Variants of an antibody Fv against MIX23

The target is protein MIX23 from Pterygota: MAALCLDFLGFQEALKKMRDVDDKIIYALNALPTESFKGQVNSESTCRDLYAKLQESHLARQESIRSCITISASNLKKLREKRETQPDDVDTDNQFRAEQRKLRVLQAELNVEDIIKDRSYKTFNERCRSYFHAGQ

The starting Fv, with VH and VL each numbered sequentially, is: VH: QITLKESGPTLVKPTQTLTLTCTFSGFSLSIDLYGPSWIRQPPGKALEWLALISLSGKQYNNPSLKSRLTVTKDTSKNQVVLTMTNMDPVDTATYYCARVLPFGLFDYWGQGTLVTVSS VL: DIQMTQSPSSLSTSVGDRVTITCRASQGIDKFLAWYQQKPGKAPKLLIYEASRLQSGVASRFSGSGSGTDFTFTISSLQPEDVATYFCQQSDDTALTFGQGTKLEIK

Computed backbone of the complex, before any changes:
Amino acid sequence: MAALCLDFLGFQEALKKMRDVDDKIIYALNALPTESFKGQVNSESTCRDLYAKLQESHLARQESIRSCITISASNLKKLREKRETQPDDVDTDNQFRAEQRKLRVLQAELNVEDIIKDRSYKTFNERCRSYFHAGQ
Amino acid sequence: QITLKESGPTLVKPTQTLTLTCTFSGFSLSIDLYGPSWIRQPPGKALEWLALISLSGKQYNNPSLKSRLTVTKDTSKNQVVLTMTNMDPVDTATYYCARVLPFGLFDYWGQGTLVTVSS
Amino acid sequence: DIQMTQSPSSLSTSVGDRVTITCRASQGIDKFLAWYQQKPGKAPKLLIYEASRLQSGVASRFSGSGSGTDFTFTISSLQPEDVATYFCQQSDDTALTFGQGTKLEIK
């Protein structure tokens, strides 16, 4: 099992810190000038760079969370099989319940990423649509 | 862009302690989700994972080498340090520092540093 | 420790040919297997993870399959730049282990 998923509390703290960085990038997008054509070229380049950073950061977090979900699901499968052969083993039952809780938290974190992605796209579209098109 | 670079001695005598430093940029131990790891490769042989340090500072070591390995981090300098005690000629290898993904995958690697252990 | 055994240990084939390399784990590792490419004097490059998922920026001619103990890496049409040693790696156990490698050459 990868070390990042083994240290689940550290993983959750890292997610929080990365999401705080995203909030700073969103703030920078919202601070872009909406004024004269004179600043238009710099605003287009800035829009492209900031949105690319948001997308890269989101994809990295999403993949990390999905990977930990996959690992936790594999662990649950192993623990479920052990529970079936040793139904009175309290330690196995406790481990199974703890892993279920971890999986539920990880799934919730993935849903939060979807919400963050939608908000980032909305902010980008509101601030940058006149400077930047899909297809470029 | 993400980079990692190994630094330290290239020649070590048997029984001495090896200290290698990994300096990295483009990600941070205090913010990013990814942790650093040490891997080595003896000439012409398979890669061998050595150790990594988690985001919270916990050390995970290859069980066959566990008593010989220490990994520490300096988050402010973006550095991770490997210490390996009681070096032997069989420890001659290229030592790599690599970024670790949650699956225990290594997506960005340093160029490596060859460490030769001989009298 | 989980031992990873690759075959063949070396392979020589022609540009355009299909290349198949296998990796066997000493115990079940689900789908927690990765494939790396290493060119002489260079660090490994991650190609495939989770047995079959292609890493970003990796050519589509590379693919992987398998689960449990038996895994396969395929290059659909060999290119000159694919000359390298290929390694599998398991990450089911925290004692991460690599295969011995398969050296791929062009005839």

Every structure and effect described here is a computed prediction, and none has been verified by experiment.

Mutant 1. The short version for phenylalanine in place of VH Tyr60: likely no change in binding. In CDR-H2, the tyrosine rests against target Ala3 and Leu6, while phenylalanine, the same ring without its hydroxyl, keeps only Leu6. Neither the hydroxyl nor that contact with Ala3 seems to count for much. The starting design remains our reference, the best design so far, on which each mutant is built and against which it is judged.

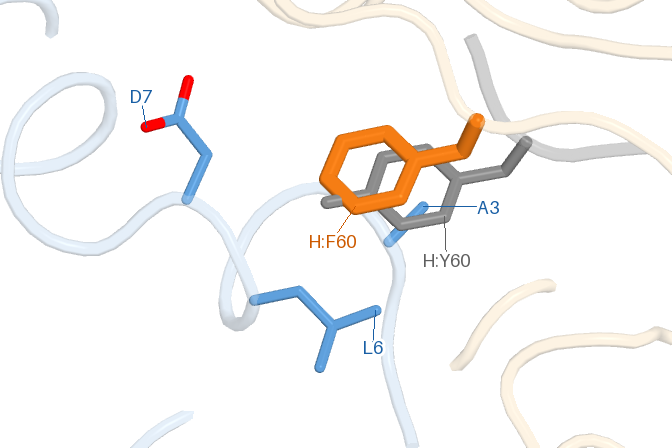
Phenylalanine (orange, the new side chain) in place of VH Tyr60 (gray, the old), with target Ala3, Leu6 and Asp7 in blue. Each close-up shows one of several predicted models, with close polar atoms joined by dashes; only those that persist from model to model count as bonds in the text.

Mutant 2. With histidine in place of VL Asp30, the binder is predicted to hold the target less tightly. This CDR-L1 aspartate forms a hydrogen bond with target Ser74. The model cannot place the mutant reliably, so we have no new contacts to inspect. A bulkier, mostly neutral ring may be a poor substitute for the carboxylate, and we keep Asp30.

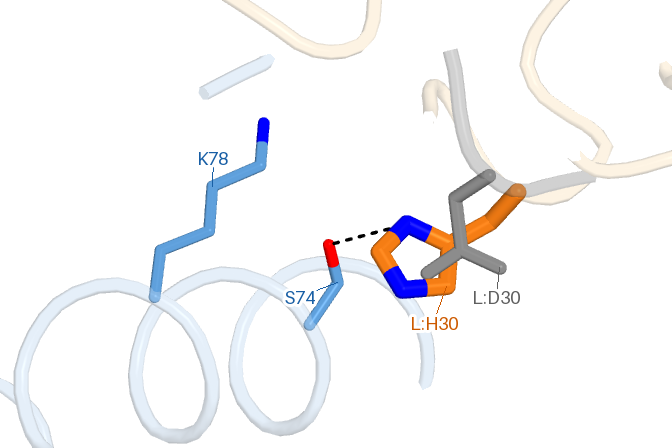
Histidine in place of VL Asp30, with target Ser74 and Lys78.

Mutant 3. Aspartate in place of VL Arg53 is expected to leave the Fv less able to bind. That may surprise you: this CDR-L2 arginine sits near target Arg66, and reversing its charge ought to turn repulsion into attraction. But the mutant yields no trustworthy bound structure, and the contacts do not explain the result. Arg53 stays.

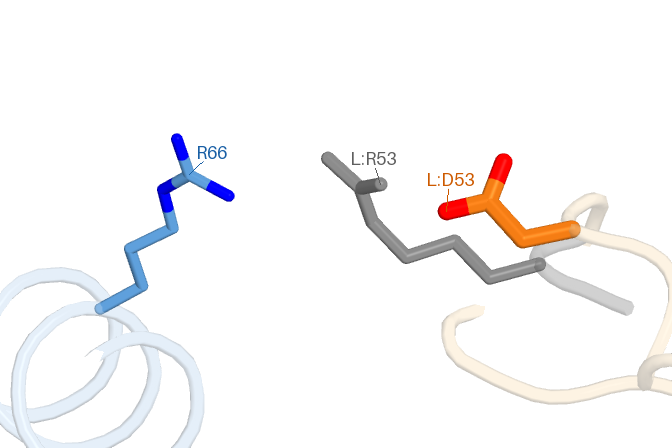
Aspartate in place of VL Arg53, with target Arg66.

Mutant 4. Within CDR-L1, serine in place of VL Lys31 decreases the predicted affinity. The lysine only grazes target Thr70, and how the serine mutant sits on the target is uncertain. We have removed a long, positively charged side chain, but so faint a contact cannot tell us why that matters. The reference is unchanged.

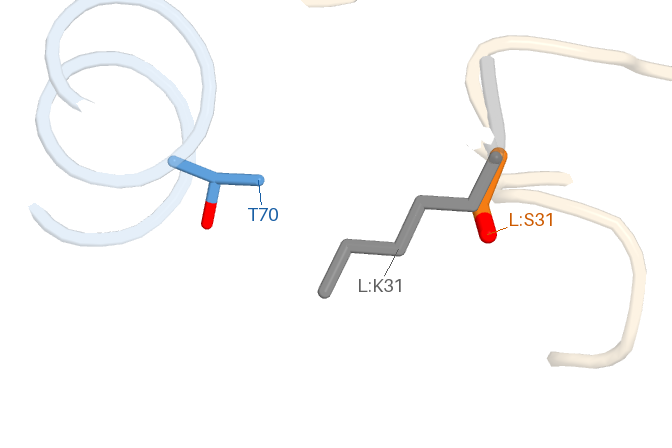
Serine in place of VL Lys31, with target Thr70.

Mutant 5. The short version for threonine in place of VH Leu55: likely much better binding. In CDR-H2, the leucine leans on target Leu4, whereas threonine lightly brushes Leu4, Asp7, Gly10 and Ala14. Those light touches hardly account for so large a gain. Perhaps a smaller, more polar side chain lets the loop settle around target Asp7, which its neighbours VH Ser54 and Ser56 hold by hydrogen bonds. This mutant becomes the reference.

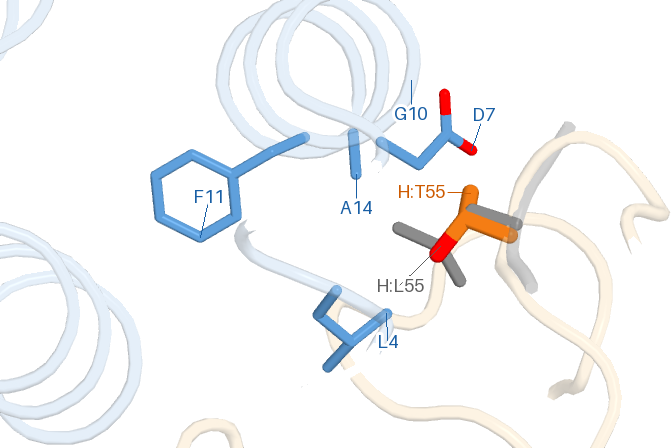
Threonine in place of VH Leu55, with target Leu4, Asp7, Gly10, Phe11 and Ala14.

Mutant 6. With tryptophan in place of VH Pro102, the modelled binder appears to bind far less tightly. The proline lies in CDR-H3, against Ser64 and Ser67 on a target helix. Tryptophan contacts Leu4 and Ser64 but gives up Ser67. The effects spread to CDR-H1, where VH Ile31 gains target Met18 while VH Leu33 loses target Leu15 and Arg61. The large indole probably crowds a space suited to a compact, rigid ring. We keep the proline.

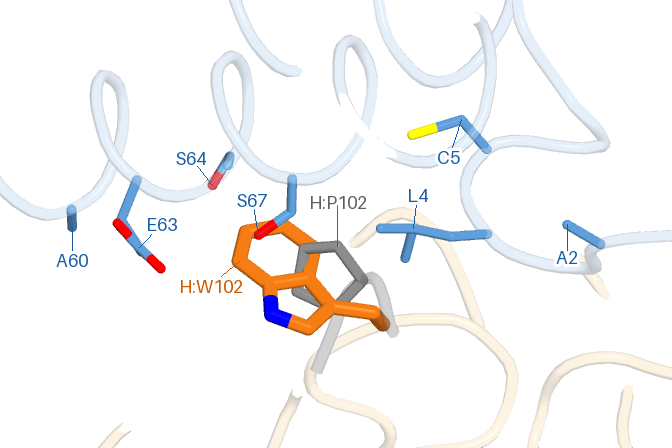
Tryptophan in place of VH Pro102, with target residues including Leu4, Ser64 and Ser67.

Mutant 7. Threonine in place of VL Asp92 is predicted to leave the Fv much less able to bind. This CDR-L3 aspartate ties together distant parts of the target sequence: its backbone hydrogen-bonds to the backbone of Met1, and its side chain forms a salt bridge with Lys78. No dependable arrangement emerges for the mutant. Neutral threonine cannot make that salt bridge, which is a plausible cause, and Asp92 stays.

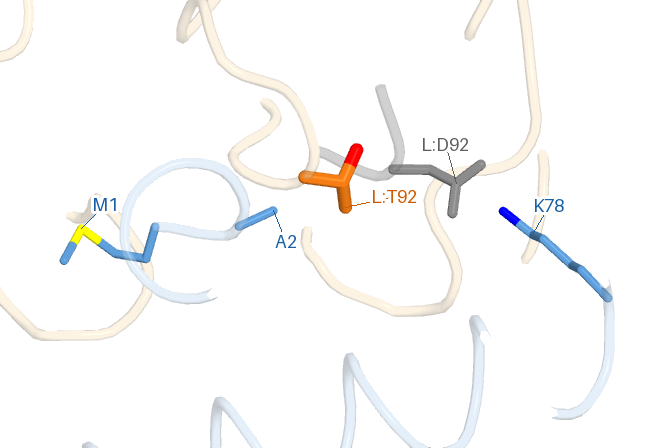
Threonine in place of VL Asp92, with target Met1, Ala2 and Lys78.

Mutant 8. Within CDR-H3, leucine in place of VH Phe103 increases the computed affinity. Phenylalanine covers target Ser67, Thr70 and Ile71, and leucine retains Ser67 and Ile71. Elsewhere, VH Leu33 picks up target Ser64, although hydrogen bonds disappear between the VH Ser56 backbone and target Asp7, and between VL Tyr49 and target Glu63. A smaller hydrophobic side chain may fit this helix well enough to outweigh the losses. Leu103 joins Thr55 in the reference.

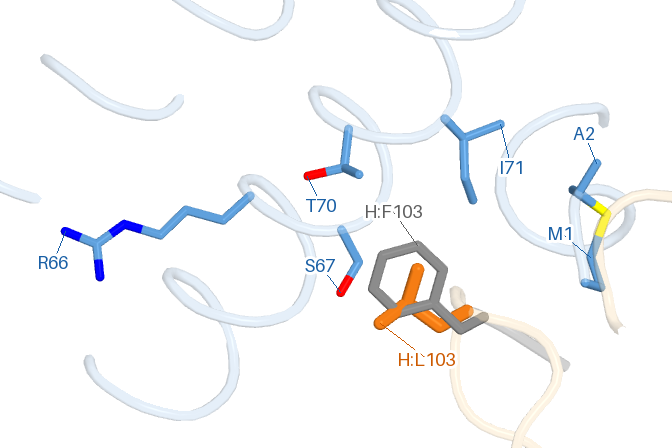
Leucine in place of VH Phe103, with target residues including Ser67, Thr70 and Ile71.

Mutant 9. The short version for isoleucine in place of VH Lys58: likely no change in binding. The CDR-H2 lysine lies against target Asp7 and makes a salt bridge with it. Isoleucine preserves the packing without the charge, and the backbone hydrogen bond from VH Ser56 to Asp7 returns. The salt bridge may be worth little, as often happens when water competes for both partners. We leave Lys58 in the reference.

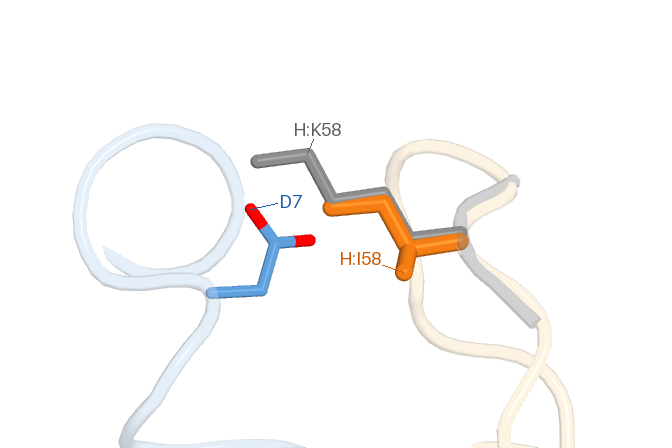
Isoleucine in place of VH Lys58, with target Asp7.

Mutant 10. With serine in place of VH Asp32, the binder is predicted to hold the target more tightly. Either residue at this CDR-H1 position only skims target Ala14 and Met18, so we look at the surroundings. VH Ile31 now packs against target Met18, VH Thr55 hydrogen-bonds to the backbone of target Gly10, and VH Ser56 regains its backbone bond to target Asp7. The benefit seems indirect, with a small neutral residue letting CDR-H1 and CDR-H2 seat better. We carry Ser32 forward in the new reference.

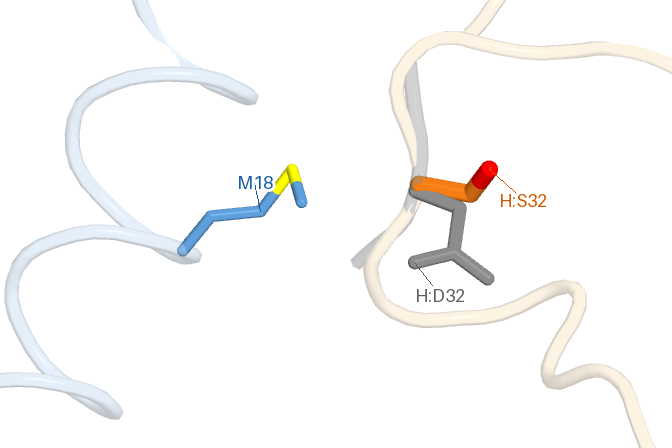
Serine in place of VH Asp32, with target Met18.

Mutant 11. Isoleucine in place of VH Lys58, now alongside Ser32, is expected to leave the Fv about as able to bind as the reference. Again the packing against target Asp7 survives and the salt bridge goes. This time no hydrogen bond is gained in exchange, which strengthens the inference that the salt bridge is dispensable. The replacement is not adopted.

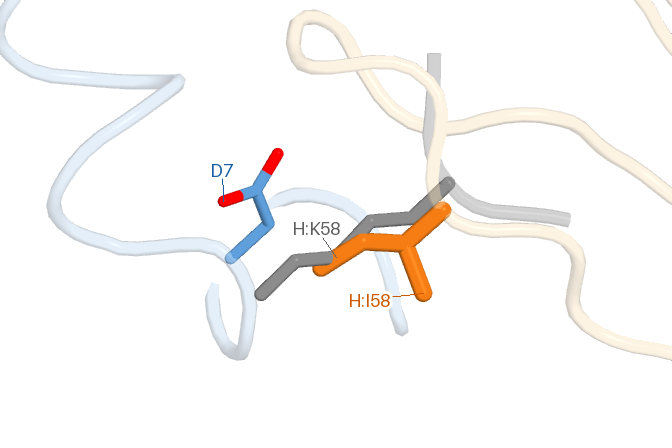
Isoleucine in place of VH Lys58 in the Ser32 background, with target Asp7.

Mutant 12. Within CDR-H1, leucine in place of VH Tyr34 sharply decreases the predicted affinity. Tyrosine makes only glancing contact with target Leu4, Ala60 and Ser64, and leucine actually packs more closely against Leu4. However, VH Ile31 comes away from target Lys17 and Met18, and VH Leu33 loses target Leu15. The tyrosine may be propping up the loop so that its neighbours reach the helix. We keep it.

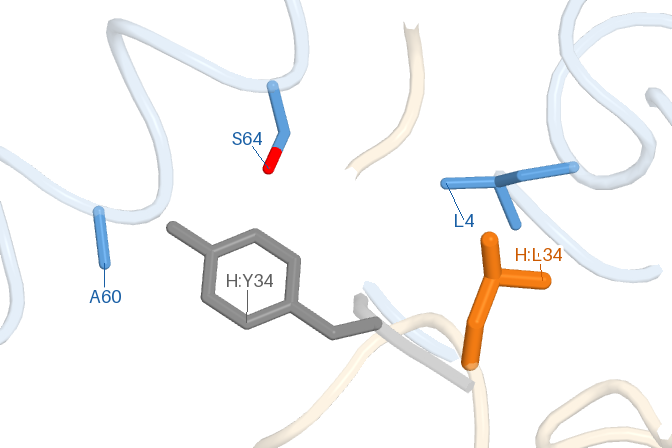
Leucine in place of VH Tyr34, with target Leu4, Ala60 and Ser64.

Mutant 13. The short version for arginine in place of VH Ser56: likely much worse binding. Serine hydrogen-bonds to target Asp7 through both backbone and side chain. Arginine trades these bonds for salt bridges with target Asp7 and Glu13, and lies along Asp7, Leu9 and Gly10. VH Tyr34 and VL Asp92 also gain hydrogen bonds to the target backbone, at Leu4 and Ala2 respectively. Yet VH Leu33 loses target Leu15, Met18 and Arg61. The new polar contacts apparently cannot repay the loss of that packing and of serine's close fit, so Ser56 stays.

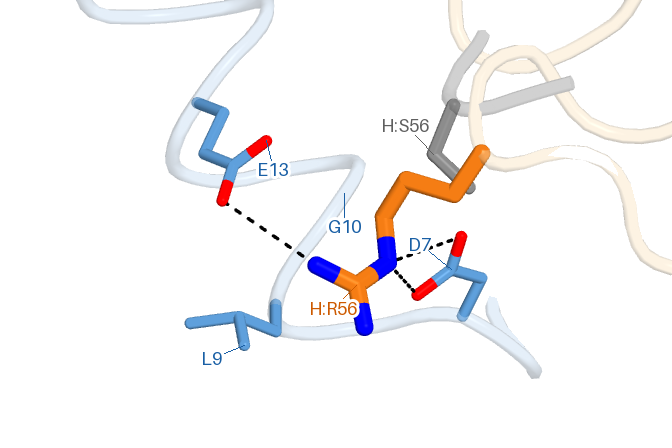
Arginine in place of VH Ser56, with target Asp7, Leu9, Gly10 and Glu13.

Mutant 14. With tyrosine in place of VH Gly104, the modelled binder appears to bind far less tightly. This CDR-H3 glycine scarcely reaches target Ala2. Tyrosine presses against target Met1, Ala2 and Ala3 and hydrogen-bonds to their backbone, while VH Lys58 loses its packing and salt bridge with target Asp7. Since that bridge seems dispensable, a likelier explanation is that the ring displaces the target's N-terminal segment, or that the loop needs glycine's backbone freedom. We keep Gly104.

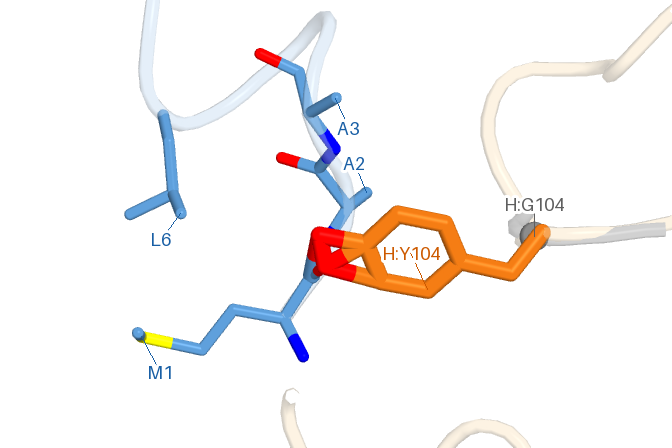
Tyrosine in place of VH Gly104, with target Met1, Ala2, Ala3 and Leu6.

Mutant 15. Histidine in place of VL Phe32 is predicted to leave the Fv's ability to bind about the same. In CDR-L1, phenylalanine spreads across target Thr70, Ile71 and Ser74. Histidine packs only against Ser74, but adds a hydrogen bond to it. A polar ring seems to recover roughly what it gives up in hydrophobic contact. The reference retains Phe32.

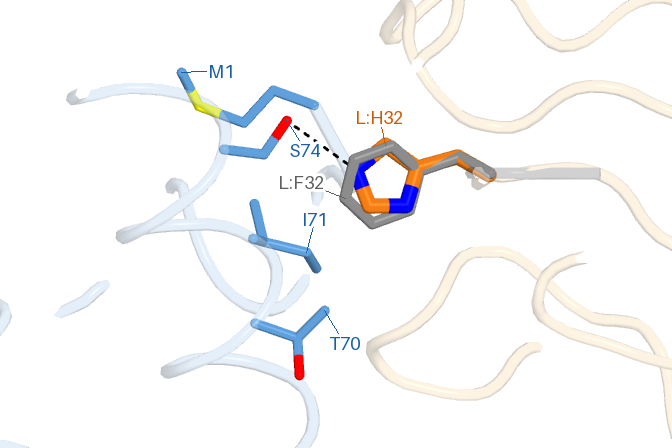
Histidine in place of VL Phe32, with target Met1, Thr70, Ile71 and Ser74.

Mutant 16. Within CDR-H1, valine in place of VH Leu33 hardly alters the computed affinity. Leucine nestles among target Phe11, Ala14, Leu15, Met18, Arg61 and Ser64. The shorter valine keeps all of these except Arg61, and VH Thr55 gains a hydrogen bond to the backbone of target Phe11. Either branched side chain seems to cover this largely hydrophobic patch adequately. We stay with leucine.

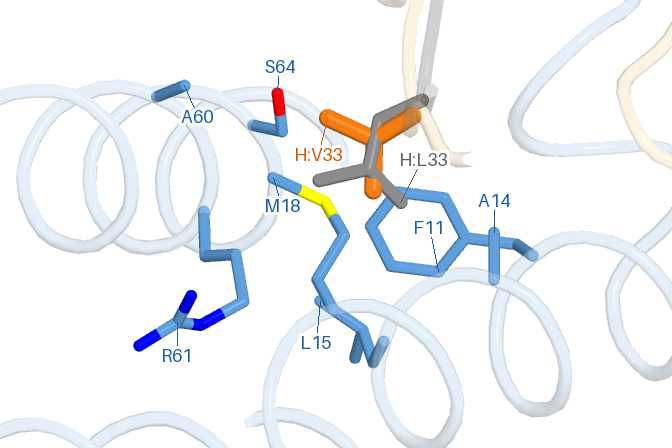
Valine in place of VH Leu33, with target residues including Phe11, Ala14, Leu15, Met18 and Arg61.

Mutant 17. The short version for serine in place of VH Leu33: likely much worse binding. Leucine's broad packing dwindles to faint contact with target Leu4, Phe11, Ala14, Met18 and Ser64. VH Tyr34 gains packing against target Leu4, but VH Thr55 loses both its bond to target Gly10 and its packing against Ala14. Given that valine is tolerated, serine is probably too small and too polar for this patch. Leu33 stays.

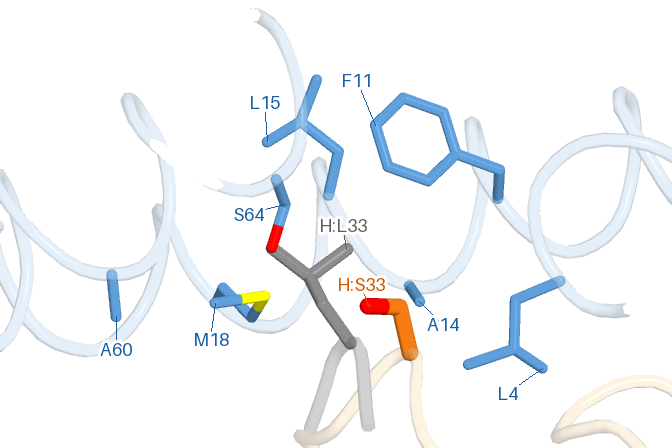
Serine in place of VH Leu33, with target residues including Phe11, Ala14, Leu15, Met18 and Ser64.

The best design overall is mutant 10, which combines threonine in place of VH Leu55, leucine in place of VH Phe103 and serine in place of VH Asp32. It is predicted to bind far better than the start, and its interface is modelled with confidence.

Its sequence is: VH: QITLKESGPTLVKPTQTLTLTCTFSGFSLSISLYGPSWIRQPPGKALEWLALISTSGKQYNNPSLKSRLTVTKDTSKNQVVLTMTNMDPVDTATYYCARVLPLGLFDYWGQGTLVTVSS VL: DIQMTQSPSSLSTSVGDRVTITCRASQGIDKFLAWYQQKPGKAPKLLIYEASRLQSGVASRFSGSGSGTDFTFTISSLQPEDVATYFCQQSDDTALTFGQGTKLEIK

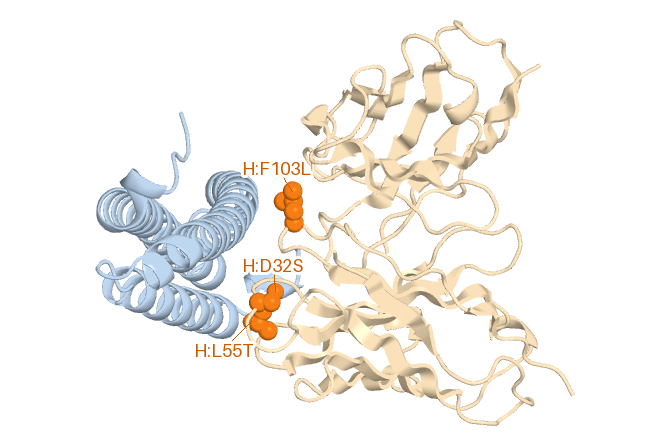
The whole final complex, with the target pale blue, the binder pale orange, and the side chains of VH Ser32, Thr55 and Leu103 as orange spheres.

So what does MIX23 want from a binder? The predictions favor a branched hydrophobic residue, leucine or valine, at VH 33, against target Phe11, Ala14, Leu15 and Met18, flanked by serine at VH 32 and tyrosine at VH 34. Around target Asp7 and Gly10, they favor small hydrogen-bonding residues, threonine at VH 55 and serine at VH 56. In CDR-H3 they prefer modest bulk, with Pro102 and Leu103 along target Ser64, Ser67 and Ile71, followed by Gly104. On VL, they favor Asp30 facing target Ser74 and Asp92 facing target Lys78. There is some latitude at VH 58, VH 60 and VL 32.

The predictions argue against serine at VH 33 and against large side chains at VH 56, 102 or 104, even when these add contacts. They also favor keeping VL Lys31 and Arg53, however unpromising their contacts look. Above all, they favor side chains that fit their own site while leaving CDR-H1 seated on the target's hydrophobic patch.